# Editing a nanobody against the chloroplast ATP synthase epsilon chain

Target, the chloroplastic ATP synthase epsilon chain: MSIHISIIAPDRTVWDANAEEVILPSSTGQLGILKGHAPLLTALDIGVMRVRVDRDWTPIVLLGGFAEIENDELTILVNGAEEASQIDRDQAQRDLEEMTVKFNEATTNKERIEATQNLRKARARLQAVSA

Starting nanobody (VHH): QVQLAETGGGLVQPGGARTLSCAASESLSNVMAEGWYRQAPGKPRELVAEILFGRILRYGDSLKGRFTISRDNAANTVNLQMNNLAPEDTALYYCNAKVLANSEVYAYWGQGTQVTVSS

The site lay mostly on target strands, with hydrophobic surface from Ile8, Leu41, Phe66 and Leu77 and acidic residues including Glu68. The binder's CDR2 covered target Ile8 to Pro10 and Leu77, its CDR1 met target Phe66 and Leu77, and its CDR3 reached target Leu41 to Ala43, Gly65, Phe66 and Glu68.

All structures and outcomes were computed predictions, and none was checked by experiment. Each step edited the reference, meaning the best binder design so far. Numbering is sequential along each chain and follows no antibody scheme.

## Step 1: Phe53Leu/Arg58Tyr/Ala107Gly

Phe53Leu/Arg58Tyr/Ala107Gly was predicted to bind far worse than the starting design and was dropped. Binder Phe53 had rested against target Ile8, Ala9, Pro10 and Leu77, whereas binder Arg58 and Ala107 had only grazed the surface. The variant could not be placed reliably. Loss of the ring was a plausible cause, though the edits were not separated.

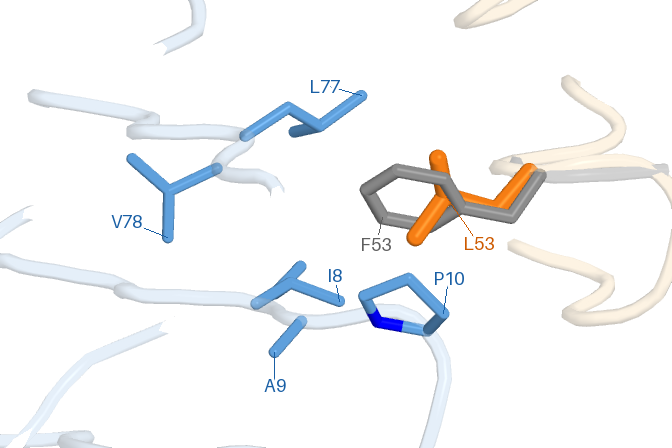
Phe53Leu overlaid on the earlier pose, with the old side chain gray, the new one orange, and target Ile8, Pro10 and Leu77 blue. Here and below, any dashes link polar atoms that lie close in one sampled model; the text counts only contacts that most of the models share.

## Step 2: Met32Leu/Phe53Leu

With Met32Leu/Phe53Leu, the modelled interaction became much weaker, and the reference stood. Binder Met32 in CDR1 had bridged target Phe66 and Leu77. Both edits preserved hydrophobicity, yet no dependable complex emerged, suggesting that side-chain shape mattered too.

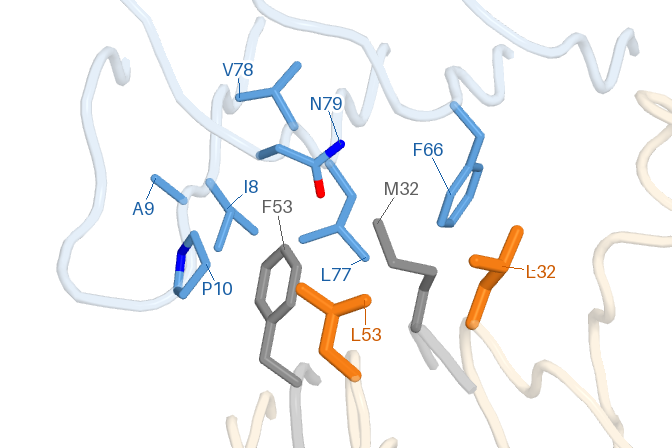
Met32Leu/Phe53Leu beside target Ile8, Pro10, Phe66 and Leu77.

## Step 3: Phe53Gly/Glu104Gln/Ala107Ser

Phe53Gly/Glu104Gln/Ala107Ser was predicted to be strongly deleterious and was discarded. Binder Glu104 and Ala107 in CDR3 had merely brushed target Ala43 and Leu41, respectively. Glycine removed the entire side chain from the well-engaged position 53, a likelier reason why the binding mode became uncertain.

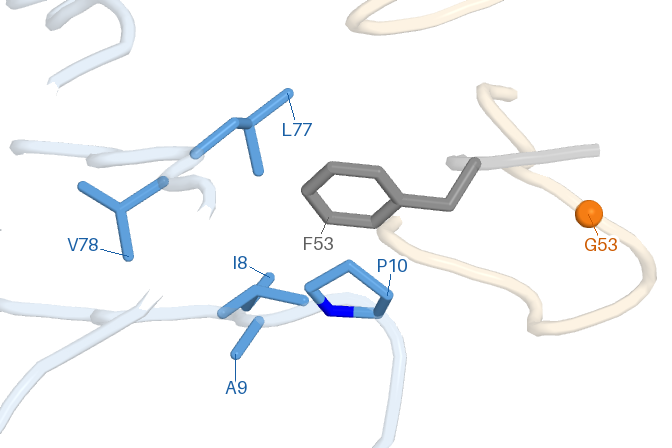
Phe53Gly with target Ile8, Ala9, Pro10 and Leu77.

## Step 4: Phe53Pro/Ile56Val

Predicted binding was far worse for Phe53Pro/Ile56Val, which was not kept. Binder Ile56 in CDR2 had made only glancing contact with target Ile8 to Pro10. The variant had no trustworthy placement, perhaps because proline both removed the aromatic face and constrained the loop backbone.

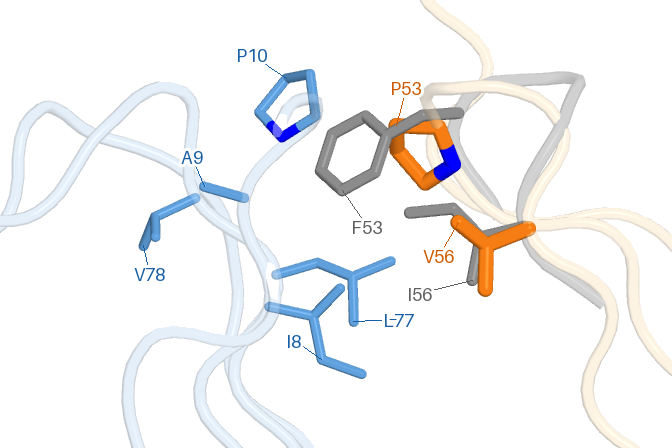
Phe53Pro/Ile56Val overlaid on the earlier pose, near target Ile8, Pro10 and Leu77.

## Step 5: Leu52Tyr/Phe53Val

Leu52Tyr/Phe53Val greatly weakened the modelled interaction, leaving the reference unchanged. Binder Leu52 in CDR2 had sat against target Ile8 and Leu77. A ring at 52 apparently could not replace one at 53, although without a reliable complex, crowding by the tyrosine remained another possibility.

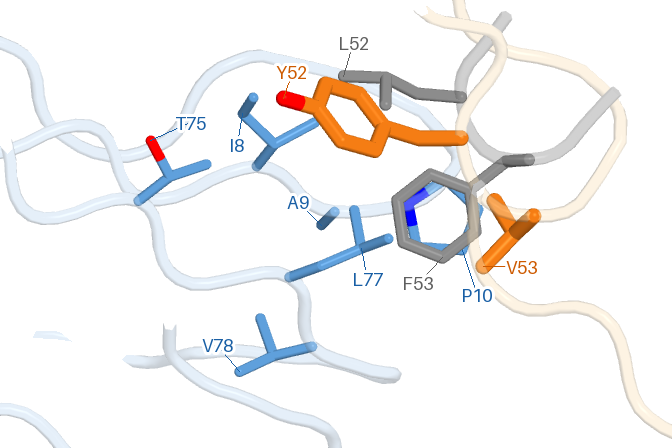
Leu52Tyr/Phe53Val with target Ile8, Pro10, Thr75 and Leu77.

## Step 6: Phe53Tyr/Ile56Met

Phe53Tyr/Ile56Met was predicted to bind better and became the reference. Binder Tyr53 retained the ring's contacts with target Ile8, Ala9, Pro10 and Leu77, and added hydrogen bonds to the backbone of target Ile8 and Val78. A tyrosine hydroxyl can both donate and accept, which suits exposed backbone beside a hydrophobic patch.

Binder Met56, longer and more flexible than isoleucine, settled against target Ile8 and Arg12. Either edit could have contributed to the gain.

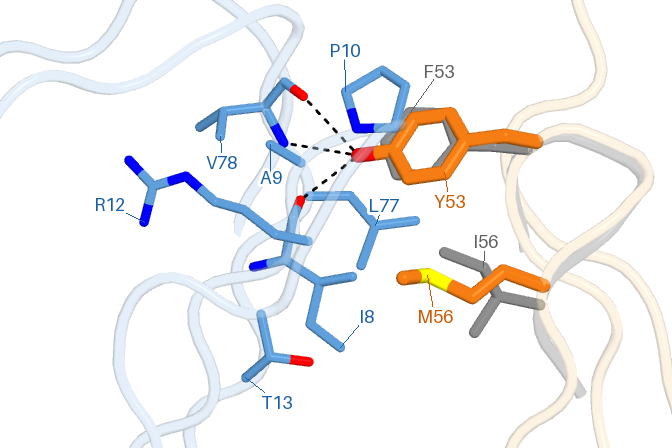
Phe53Tyr/Ile56Met among target Ile8, Pro10, Arg12, Leu77 and Val78.

## Step 7: Tyr53Leu/Leu100Phe

Tyr53Leu/Leu100Phe was predicted to bind far worse than the new reference and was set aside. Leucine at binder position 53 could supply neither the ring nor the hydroxyl. Binder Leu100 in CDR3 had contacted target Gly65, but the complex was too uncertain to show what phenylalanine did there.

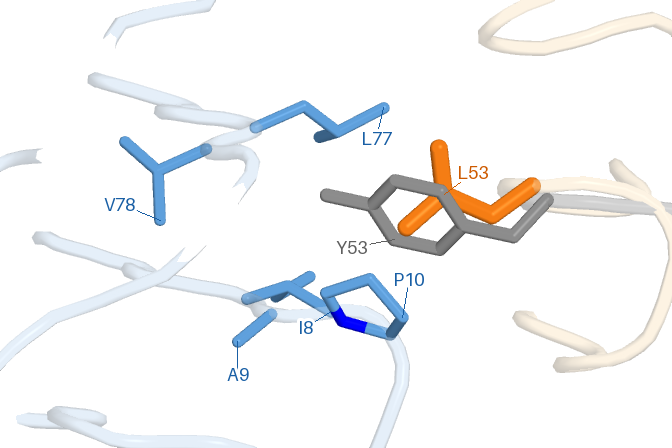
Tyr53Leu overlaid on the earlier pose, beside target Ile8, Pro10 and Val78.

## Step 8: Arg55Lys/Leu100Phe/Ser103Gly

The modelled interaction grew stronger with Arg55Lys/Leu100Phe/Ser103Gly, and all three edits entered the reference. Binder Phe100 spread across target Gly64, Gly65 and Phe66, where leucine had reached only Gly65. Glycines leave the backbone accessible, offering a flat bed for a ring.

Binder positions 55 and 103 stayed marginal, near target Pro10 and Ala43, while binder Tyr53 lost its contact with target Leu77. Phe100 was the likeliest contributor, though it was not isolated. Its presence here also pointed to Tyr53Leu as the problem in step 7.

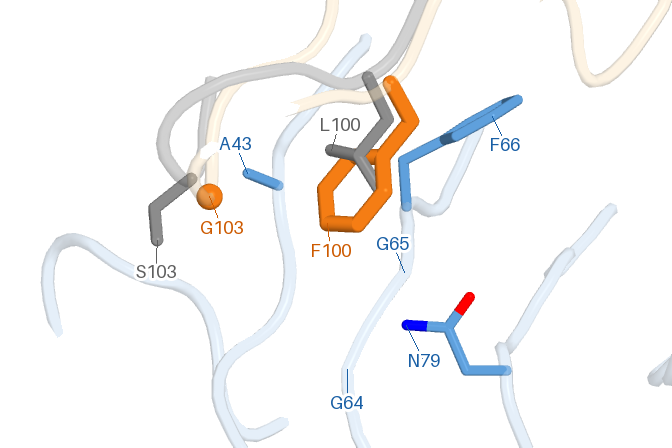
Leu100Phe/Ser103Gly with target Ala43, Gly64, Gly65 and Phe66.

## Step 9: Val99Ser/Ala101Val

Val99Ser/Ala101Val was predicted to be neutral and was not adopted. Neither CDR3 position touched the target consistently, before or after, which probably explained the tolerance. A contact between binder framework Pro44 and target Asn71 disappeared at no evident cost.

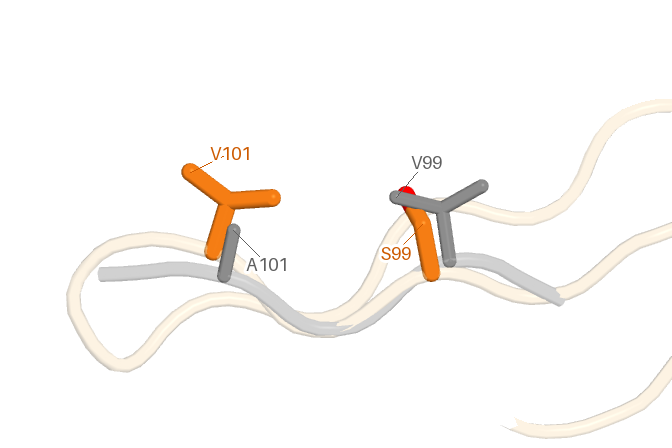
Val99Ser/Ala101Val, with no target residue near enough to be drawn.

## Step 10: Met56Ile/Val99Ser

Met56Ile/Val99Ser left predicted binding about the same, so the reference held. Restoring binder Ile56 exchanged firm contact with target Ile8 for a light touch along Ile8 to Pro10, and binder Ser99 made no consistent contact. This suggested that Tyr53 had supplied most of the gain in step 6.

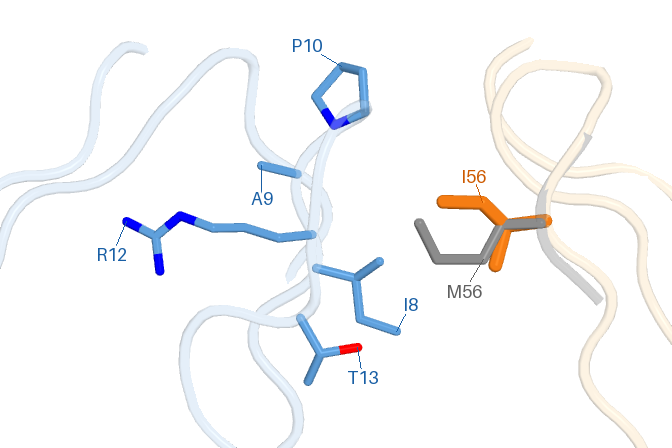
Met56Ile near target Ile8, Pro10 and Arg12.

## Step 11: Met32Leu/Met56Arg

A large loss of binding was predicted for Met32Leu/Met56Arg, and the pair was rejected. Binder Met32 had lain against target Phe66 and Leu77, and binder Met56 against target Ile8. The variant found no convincing arrangement. Branched leucine might have fitted poorly at 32, or the new arginine might have been repelled by nearby target Arg12.

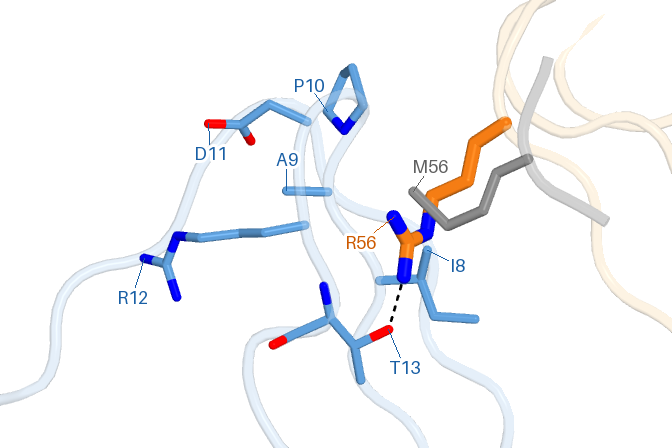
Met56Arg with target Ile8, Asp11, Arg12 and Thr13.

## Step 12: Tyr53Asn/Phe100His

Tyr53Asn/Phe100His made the modelled interaction far weaker and was dropped. The binder's rings had covered target Ile8 to Pro10 and Gly64 to Phe66. Smaller, more polar side chains probably covered these patches poorly, but the variant's position was unresolved and neither edit could be singled out.

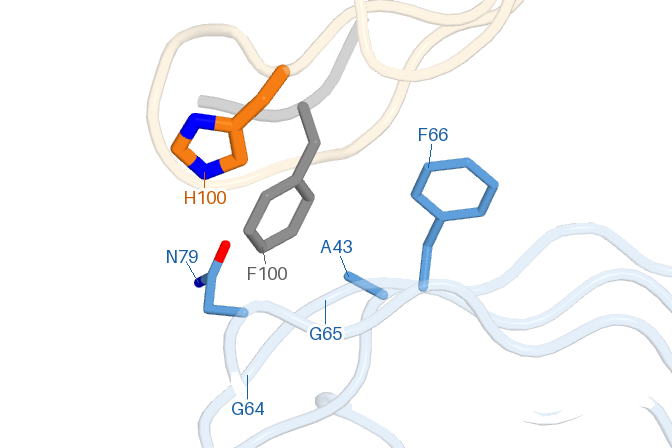
Phe100His overlaid on the earlier pose, beside target Gly64, Gly65 and Phe66.

## Step 13: Tyr53Ile/Met56Leu

Tyr53Ile/Met56Leu was predicted to be severely deleterious and was not carried forward. Both binder positions had contacted target Ile8, and no credible complex remained. Since position 56 had tolerated isoleucine, losing the ring and hydrogen bonds of Tyr53 seemed the more probable cause.

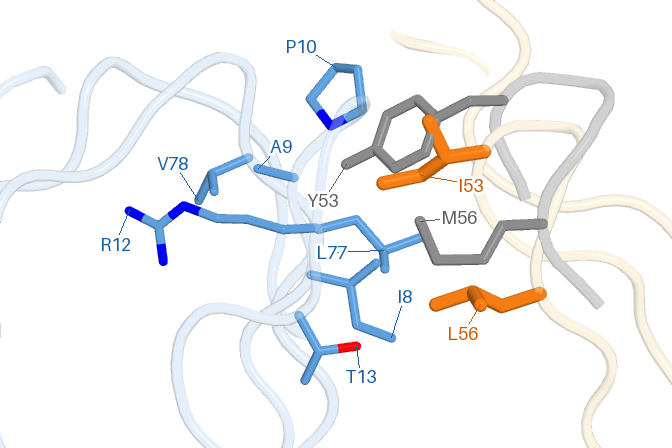
Tyr53Ile/Met56Leu with target Ile8, Pro10, Arg12 and Val78.

## Step 14: Leu52Gln/Tyr53Trp

Leu52Gln/Tyr53Trp was predicted to bind worse, and the reference was retained. Binder Trp53 contacted target Ile8 to Pro10, Leu77 and Val78 but lacked tyrosine's hydrogen bonds to the backbone. Binder Gln52 kept target Leu77 and lost Ile8.

The nanobody also moved. Salt bridges from binder Arg45 to target Glu70 and from binder Lys98 to target Glu68 broke, and binder Pro44 left target Asn71. Binder Tyr37 gained contact and a hydrogen bond with target Glu68, while binder Glu46 approached the similarly charged target Glu70. Either the bulkier ring or the polar glutamine could have driven the shift.

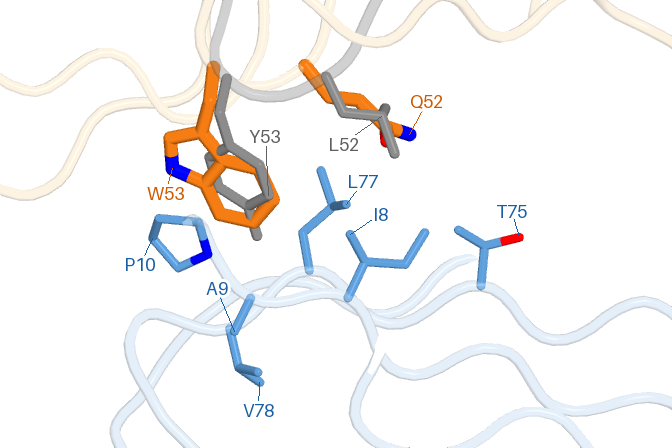
Leu52Gln/Tyr53Trp among target Ile8, Pro10, Leu77 and Val78.

## Step 15: Asn30Gly/Met56Ile/Ala101Val

The modelled interaction was essentially unchanged by Asn30Gly/Met56Ile/Ala101Val, which was not adopted. Binder positions 30 and 101 had no lasting target contact in either form. Binder Ile56 again only skimmed the surface and binder Pro44 lost target Asn71, while binder Lys55 gained a hydrogen bond to the backbone of target Pro10. These changes may have been minor or may have cancelled out.

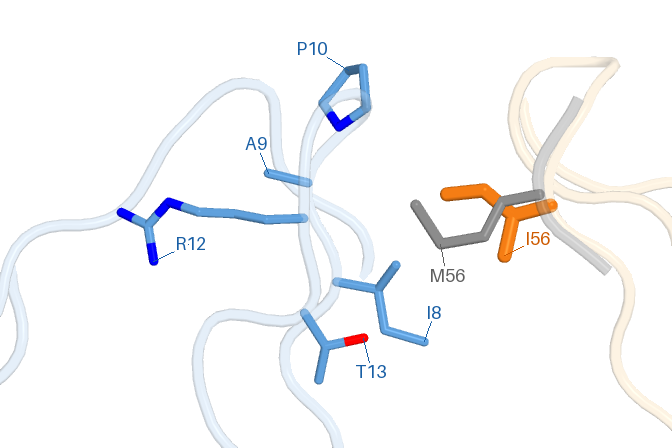
Met56Ile beside target Ile8, Ala9, Pro10 and Arg12.

## The resulting design

The best design came from step 8 and carried Phe53Tyr/Arg55Lys/Ile56Met/Leu100Phe/Ser103Gly. It was predicted to bind better than the start, with a confidently modelled interface.

Final nanobody: QVQLAETGGGLVQPGGARTLSCAASESLSNVMAEGWYRQAPGKPRELVAEILYGKMLRYGDSLKGRFTISRDNAANTVNLQMNNLAPEDTALYYCNAKVFANGEVYAYWGQGTQVTVSS

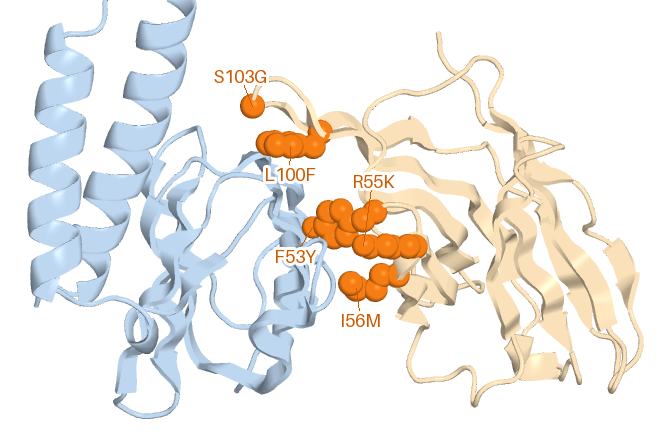
The whole final complex, with the target pale blue, the binder pale orange and side chains that differ from the start as orange spheres.

## What this target wants from a binder

The predictions favored an aromatic ring at binder position 53, preferably tyrosine, which covered target Ile8 to Pro10 and hydrogen-bonded to the backbone of target Ile8 and Val78. They also appeared to favor phenylalanine at binder position 100, over target Gly64 to Phe66. Both preferences were inferred from combined edits.

Binder Met32, Leu52 and Val105 supplied further hydrophobic cover across target Ile8, Leu41, Phe66 and Leu77. Basic side chains complemented the polar parts: binder Lys98 and Arg45 paired with target Glu68 and Glu70, and binder Arg58 hydrogen-bonded to target Thr75. Binder positions 30, 99 and 101 tolerated the edits tried, and 56 accepted methionine or isoleucine.

Above all, the predictions argued against a non-aromatic residue at binder position 53, since every variant with one fared far worse. Tryptophan at 53, leucine at 32, tyrosine or glutamine at 52, arginine at 56 and histidine at 100 also warranted caution, although each appeared only alongside another suspect edit.